The target is a glycopeptide from Agaricomycotina, possibly a single domain of it.

Target sequence: MAYSRIFTALVASAIVFAGVNAESHTVTFVNNCGFGTPLLKANGQTLSTGGSVTFGGSLISAIAFLQTGSCGDNGEGCTLIETTLVNPTSPGSGSSTDISLIPPHSFSVTSGFGYFDGCDGAGADCTDANCPDAFHTSGQTGVQVACQSDNVNLAITFCD

Starting minibinder sequence: MEYDGIEFFIMLFPTDKTVLFSFTYKDKIYFLRIDAKDIYPDSNYEDWEKLMKKALEIAKKKA

Here is the predicted structure of the unmutated complex.
């Protein structure tokens, strides 16, 4: 009977720690008008009534506006901020924000935005009904303000 | 969503009946807003394909 020595080779499995990247985006408001209620909405849901809000994930196709008492529930008749805050996963993805005056939206109050904690100084401001930094028709280019930074935050301003 | 080997990131804004596409074509990022009066989140691929094709044709003219 042959004595078989079993060599147990310890295969050291490299434990690959998948980095846990907790995506986070904060939206904050600065209302200098002295009236109105800032609103942030997405998917028919009110996400803020003026308070700073932090998302533990992406914010897709959100709208913001100052509710003056004359706006529709989705900012109809008022200046609209449109924002998506998302960490880029491929070229051509990532955060983007704009100001829209495409009907049924129209100028109400000076409205603007700026990125912070990434893309600092990128933003737009619309101070009248003819401002060049807003969409007036769907065919315009160069109005969208993109950001390819991870975890970027957004400040939205009224009457600033 | 994908069309013609290109990944499109889609942002739908129902109040003005537009869709905003973000995508890369020939190493340039495009943001293109397309009129989309009869598009919904649950619209079939063929309806989305028409819009993505339109956006890509605009990018090809600018390239």
């Amino acid at each position: 009977m042959a004595y078989s020595r079993i060599f147990t080779a310890l295969v050291a499995s490299a434990i690959v720690f998948a980095g846990v990247n907790a995506e986070s985006h904060t939206v904050t408001f600065v209302n200098n008008c002295g009236f109105g209620t800032p609103l942030l909405k997405a998917n028919g849901q009110t996400l803020s009534t003026g308070g700073s809000v932090t998302f533990g994930g992406s914010l897709i196709s959100a709208i913001a506006f100052l509710q003056t008492g004359s706006c529709g529930d989705n900012g109809e008749g008022c200046t609209l901020i449109e924002t998506t805050l998302v960490n880029p996963t491929s070229p051509g993805s990532g955060s983007s924000t704009d100001i829209s005056l495409i009907p049924p939206h129209s100028f109400s109050v000076t409205s603007g935005f700026g990125y912070f904690d990434g893309c600092d100084g990128a933003g737009a401001d619309c101070t009248d009904a003819n401002c060049p930094d807003a969409f007036h028709t769907s065919g315009q280019t160069g109005v969208q303000v993109a950001c390819q930074s991870d975890n970027v935050n957004l400040a939205i301003t009224f009457c600033d | 969503m994908e069309y013609d080997g290109i990944e499109f990131f889609i942002m739908l804004f129902p109040t003005d009946k537009t869709v905003l596409f973000s995508f890369t074509y020939k190493d340039k990022i495009y943001f293109l807003r397309i009129d989309a009066k009869d598009i919904y989140p649950d619209s079939n691929y063929e309806d989305w394909e028409k819009l993505m094709k339109k956006a890509l044709e605009i990018a090809k003219k600018k390239a």

All structures and effects here are computed, by comparing predicted interfaces, rather than measured.

What does I29Q do to the starting design, where the binder's Ile29, on strand 4, rests against target Gly92?

Result: Predicted affinity decreases, and the start remains the running best. The design has no reliable bound arrangement. Glycine offers mostly backbone to lie against, and a flexible, polar glutamine may cover it less well than a hydrophobic side chain.

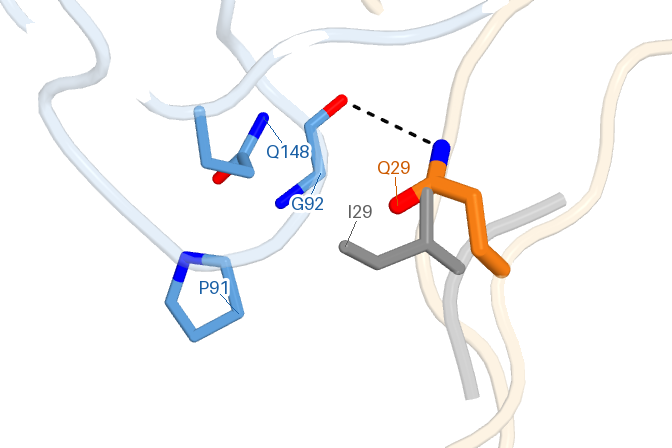
I29Q near target Pro91 and Gly92, with the old side chain gray, the new one orange and target residues blue. These views use one predicted model apiece and draw its polar contacts as dashes; only those that persist from model to model count as bonds in the text.

How does R33P fare? The binder's Arg33, on strand 4, forms salt bridges with target Glu82 and Asp98 and lies against Ile102, Phe135 and Ser138.

Result: The substitution is computed to be unfavorable, and the binder cannot be placed with confidence. Proline has no charge to pair with the two acids, and its missing backbone NH may also disturb the strand.

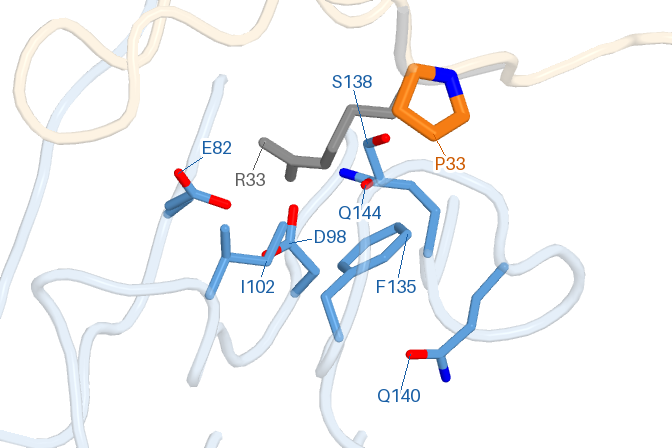
R33P laid onto the earlier design's pose, near target Glu82, Asp98 and Phe135.

What if I29V shortens the binder's strand 4 isoleucine, which meets target Gly92?

Result: Predicted affinity increases, and I29V is carried forward in the running best. Val29 touches target Pro91 as well as Gly92. Unlike glutamine, valine stays hydrophobic and beta-branched, and its smaller size may let this target loop settle closer.

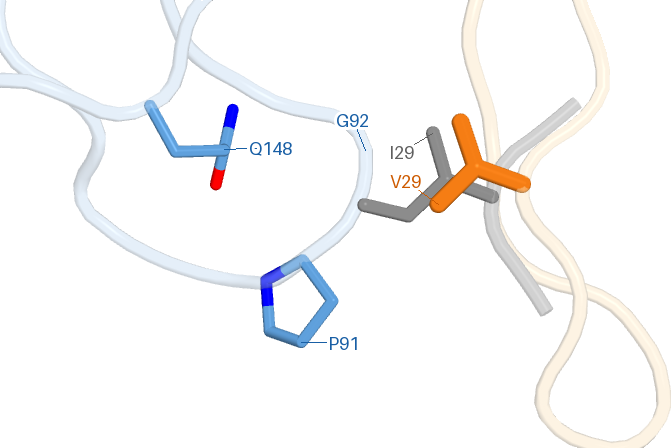
I29V beside target Pro91 and Gly92.

What follows from S22L? On the binder's strand 3, Ser22 makes a hydrogen bond to the backbone of target Gly92.

Result: Predicted affinity decreases sharply, and no dependable complex emerges. Leucine's side chain cannot make that bond, and it is probably too bulky for a spot so near the target's main chain.

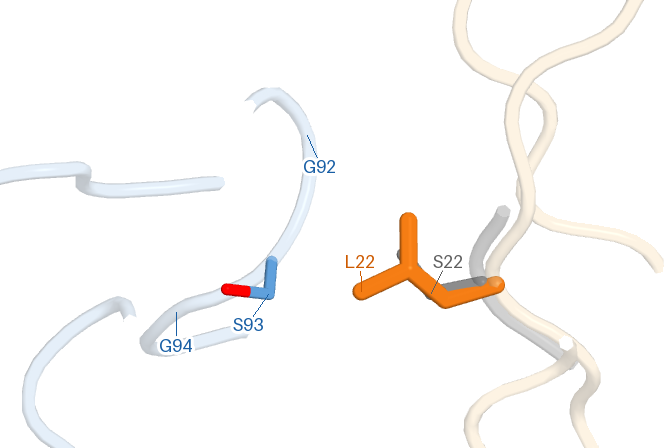
S22L beside target Gly92, Ser93 and Gly94.

The binder's loop residue Asp16 touches target Ile102 and sits near the like charge of Glu82. What does D16I do?

Result: It is computed to be strongly unfavorable, leaving the binder's placement uncertain. Removing a repulsion beside a hydrophobic neighbor sounds helpful, so the contacts do not explain this. Perhaps aspartate supports the shape of the loop.

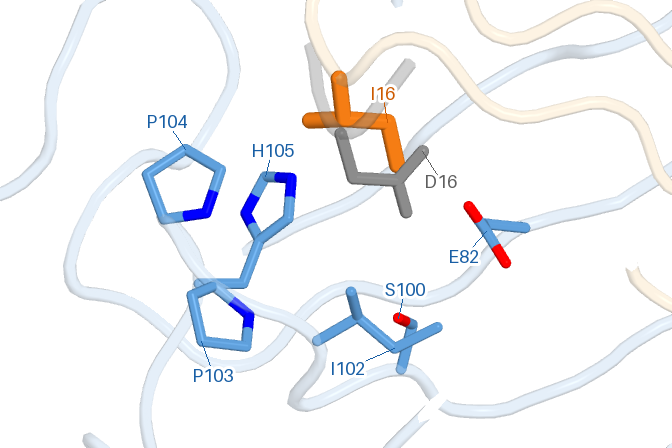
D16I laid onto the earlier design's pose, near target Glu82, Ile102 and His105.

How does the design respond to F31I, on strand 4, where the binder's Phe31 spans target Ser96, Gln144 and Ala146?

Result: Predicted affinity decreases. Ile31 reaches only Gln144, and the binder's Leu20 loses its own contact with that residue. The broad ring seems to cover a patch that a shorter, branched side chain cannot.

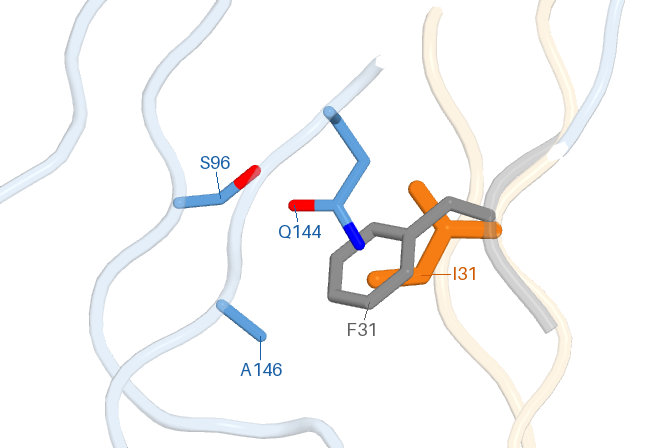
F31I with target Ser96, Gln144 and Ala146.

And what of D16L, which puts leucine in place of the binder's loop aspartate beside target Glu82 and Ile102?

Result: There is a large decrease in predicted affinity, with no trustworthy bound structure. Two hydrophobic replacements now behave alike, suggesting that aspartate's polarity or its influence on the loop outweighs the nearby like charge.

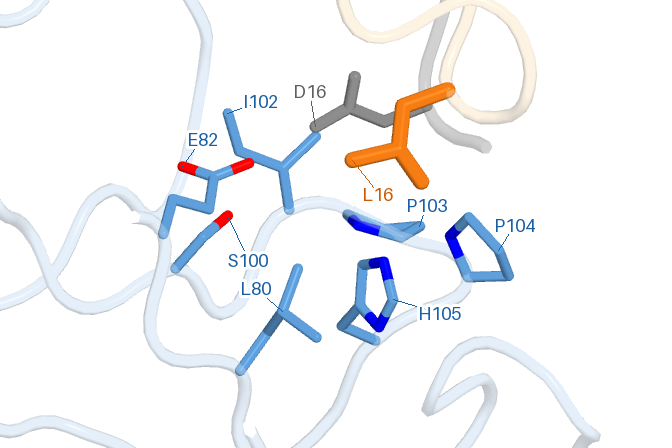
D16L laid onto the earlier design's pose, near target Glu82, Ile102 and Pro103.

What happens with L12I? In the running best, the binder's Leu12, on strand 2, only grazes target Ser61.

Result: Predicted affinity is essentially unchanged, so Leu12 stays. Ile12 makes a backbone hydrogen bond to Ser61, as leucine does in the starting design. A main-chain bond needs no particular side chain, which may explain the tolerance.

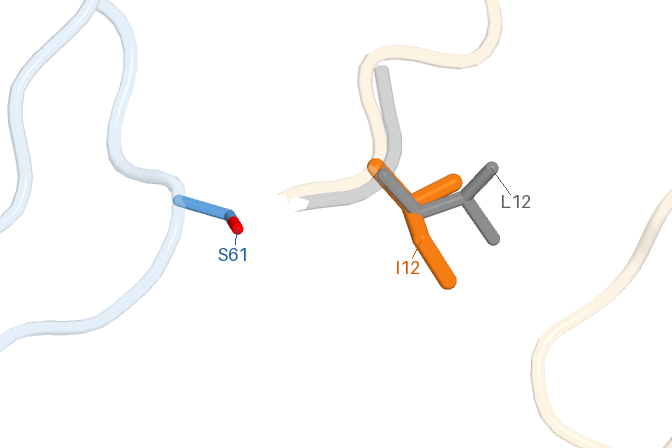
L12I next to target Ser61.

The binder's Asp35, on strand 4, is hydrogen-bonded to target Ser138. Where does D35S lead?

Result: The substitution is computed to be unfavorable. Ser35 still bonds to Ser138, so the contacts do not account for the loss. A charged carboxylate may simply be the better partner for that hydroxyl.

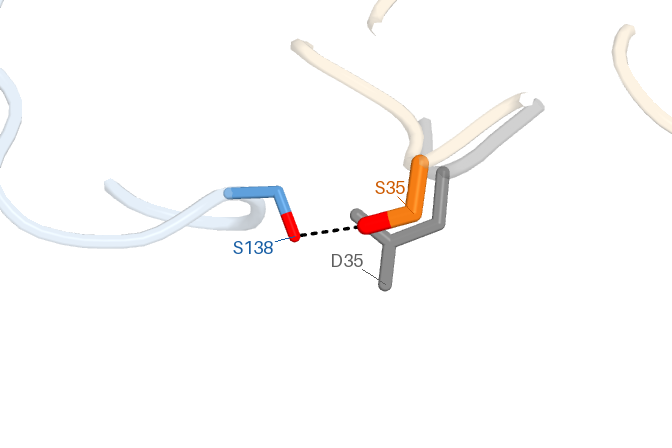
D35S next to target Ser138.

What is the effect of F9S, on strand 2, where the binder's Phe9 lies against target Gly92 and Ser93?

Result: Predicted affinity decreases steeply, and the binder finds no convincing position. Serine is probably too small to replace the flat surface that the ring lays over this loop.

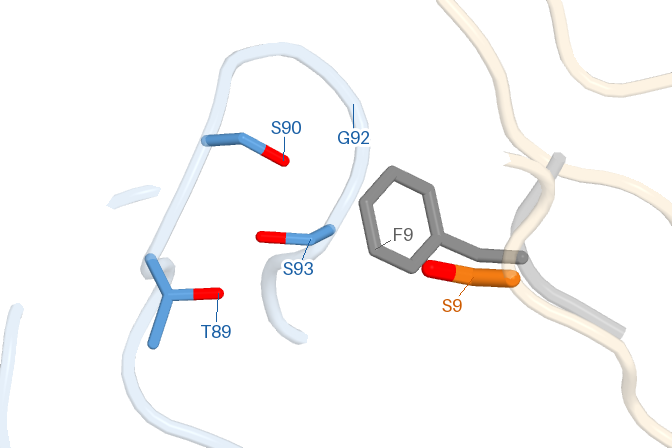
F9S near target Ser90, Gly92 and Ser93.

How does F13H play out? The binder's Phe13, on strand 2, contacts target Ser61, Ile63 and Glu82.

Result: Predicted affinity decreases. His13 touches Glu82 and hydrogen-bonds to it, but no longer reaches Ser61 or Ile63. Target Ser96 also loses contact with the binder's Phe31 and gains one with Met11. The new bond apparently does not repay the lost packing.

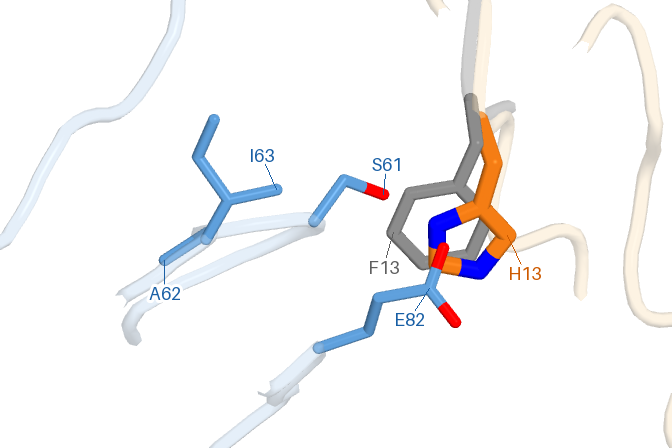
F13H among target Ser61, Ile63 and Glu82.

The binder's Leu32, on strand 4, just brushes target Thr141. What does L32I bring?

Result: Predicted affinity increases greatly, and L32I joins I29V in the running best. Ile32 still only brushes Thr141, so the local contacts do not explain the gain. Elsewhere, the binder's Thr15 gives up its hydrogen bond to target His105 and comes against Glu76 and Pro104. Isoleucine favors strand geometry and may subtly change how the sheet sits.

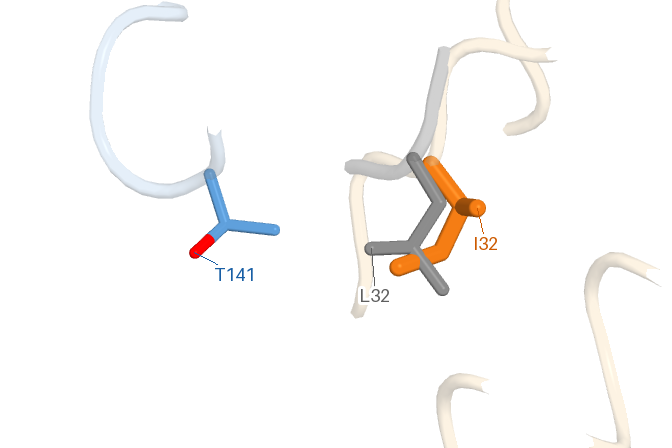
L32I near target Thr141.

What if F9Y adds a hydroxyl to the binder's Phe9, the strand 2 ring that now rests on target Ser93?

Result: The substitution is computed to be about neutral, and Phe9 stays. Tyr9 contacts target Gly92 and Ser93 and hydrogen-bonds to Ser90. Taken with F9S, this suggests that the ring does the work, while the added bond may merely replace one to water.

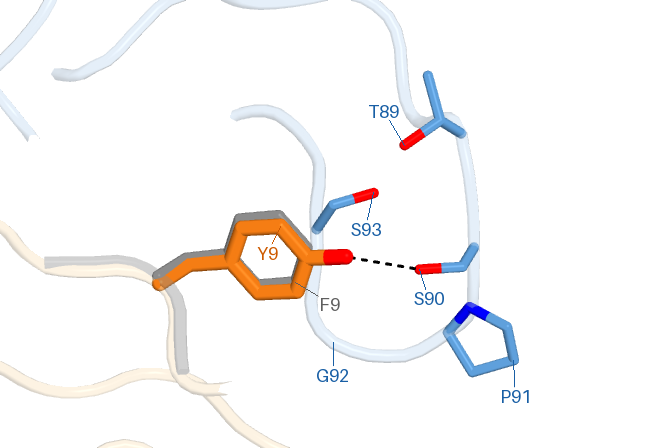
F9Y with target Ser90, Gly92 and Ser93.

What comes of F13R, on strand 2, where the binder's Phe13 sits against target Ser61, Ile63 and Glu82?

Result: Predicted affinity decreases markedly, and the bound arrangement is uncertain. Arginine could in principle pair with Glu82, but as with histidine, the site appears to prefer a nonpolar ring to a polar partner for that acid.

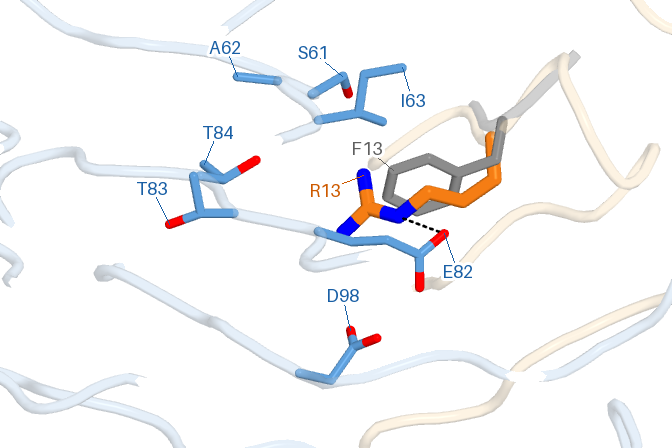
F13R among target Ser61, Ile63, Glu82 and Asp98.

How does R33V fare? The binder's strand 4 arginine pairs with target Glu82 and Asp98 while touching Ile102, Phe135 and Ser138.

Result: It is computed to be highly unfavorable, with no reliable placement on the target. Valine suits a strand, so the likely problem is the loss of arginine's charge and reach, which proline also lacks.

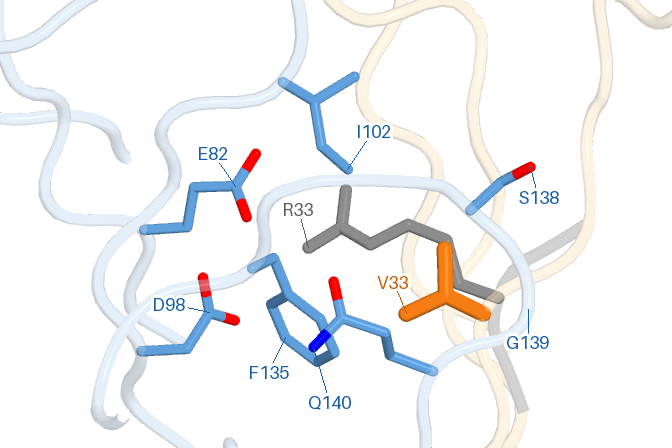
R33V near target Glu82, Asp98, Ile102 and Phe135.

On strand 3, the binder's Thr24 hydrogen-bonds to the backbone of target Pro91. What does T24F do?

Result: The substitution is computed to be favorable, and the running best now carries T24F/I29V/L32I. Phe24 gives up the hydrogen bond and lies against Pro91. Aromatic rings often pack well against proline, which may be worth more here than a polar bond that competes with water.

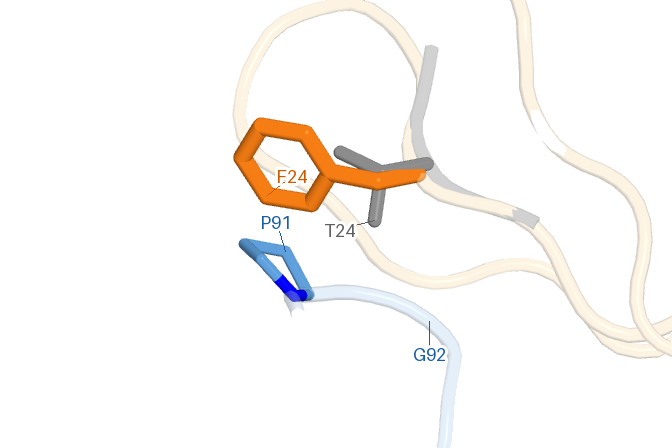
T24F beside target Pro91 and Gly92.

What happens with M11Q, on strand 2, where the binder's Met11 leans on target Thr84?

Result: Predicted affinity decreases. Gln11 hydrogen-bonds to target Thr84 and Ser96, and the binder's Thr15 regains its bond to target His105 while leaving Pro104. Target Ser61, however, loses both its backbone hydrogen bond with the binder's Leu12 and its contact with Phe13. The new polar bonds may pull the strand out of its better alignment.

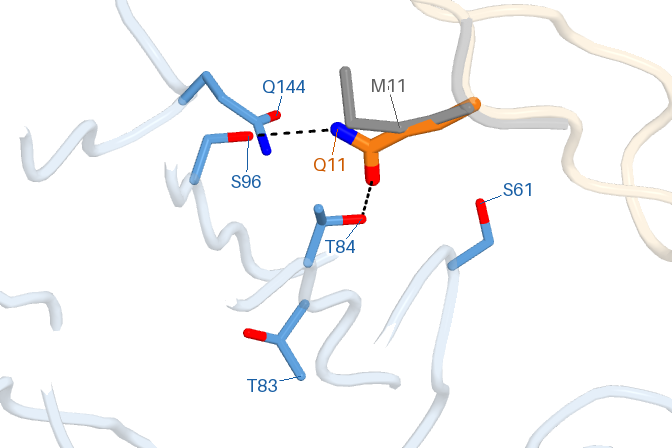
M11Q with target Ser61, Thr84 and Ser96.

What does R33W do on strand 4, where the binder's Arg33 bridges target Glu82 and Asp98 and contacts Ile102, Phe135 and Ser138?

Result: Predicted affinity decreases sharply, and no credible complex is modelled. Tryptophan offers a large surface but no positive charge. Together with proline and valine, it suggests that this site depends on pairing with the two acids.

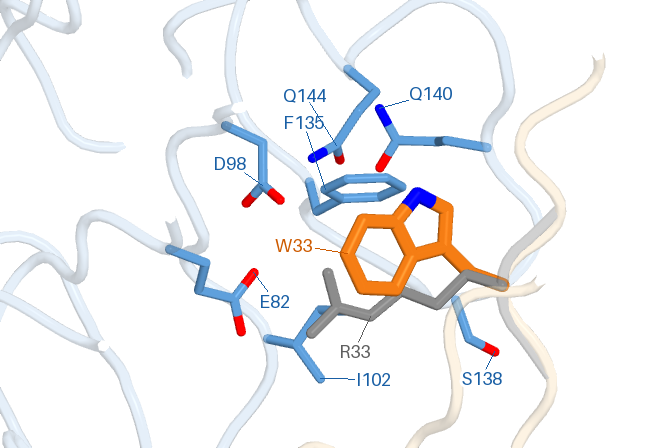
R33W laid onto the earlier design's pose, near target Glu82, Asp98 and Phe135.

The best design overall is T24F/I29V/L32I, with a confidently modelled interface and a predicted affinity far above that of the start.

Final sequence: MEYDGIEFFIMLFPTDKTVLFSFFYKDKVYFIRIDAKDIYPDSNYEDWEKLMKKALEIAKKKA

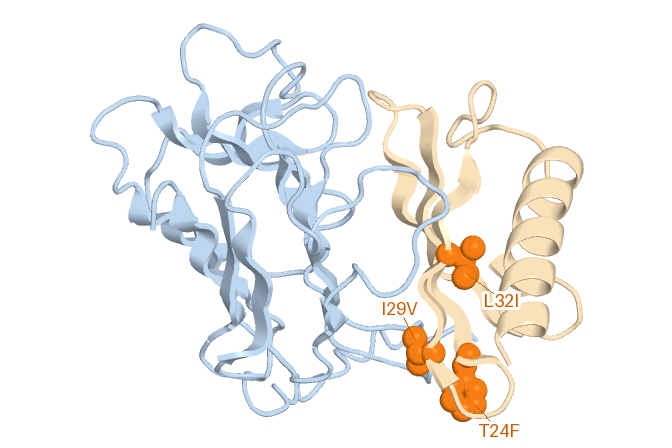
The whole final complex, with the target pale blue, the binder pale orange and the side chains that differ from the start as orange spheres.

What, then, does this target want from a binder? The predictions favor a long, positive side chain at binder position 33, where arginine pairs with target Glu82 and Asp98. They also favor nonpolar packing across the target's strands: Phe13 against target Ser61 and Glu82, Met11 against Thr84, and Phe31 across Ser96, Gln144 and Ala146.

Around the target loop from Pro91 to Ser93, the favored binder has aromatic rings at positions 9 and 24, a compact hydrophobic valine at 29, and a small hydrogen-bonding serine at 22. Isoleucine at 32 and aspartates at 16 and 35 are also preferred, although direct contacts do not fully explain why.

The predictions argue against removing the charge at binder position 33, shrinking the rings at 9 and 31, crowding position 22, or making position 16 hydrophobic. They also disfavor polar replacements at 11, 13 and 29. On this surface, an added hydrogen bond is not predicted to make up for lost packing.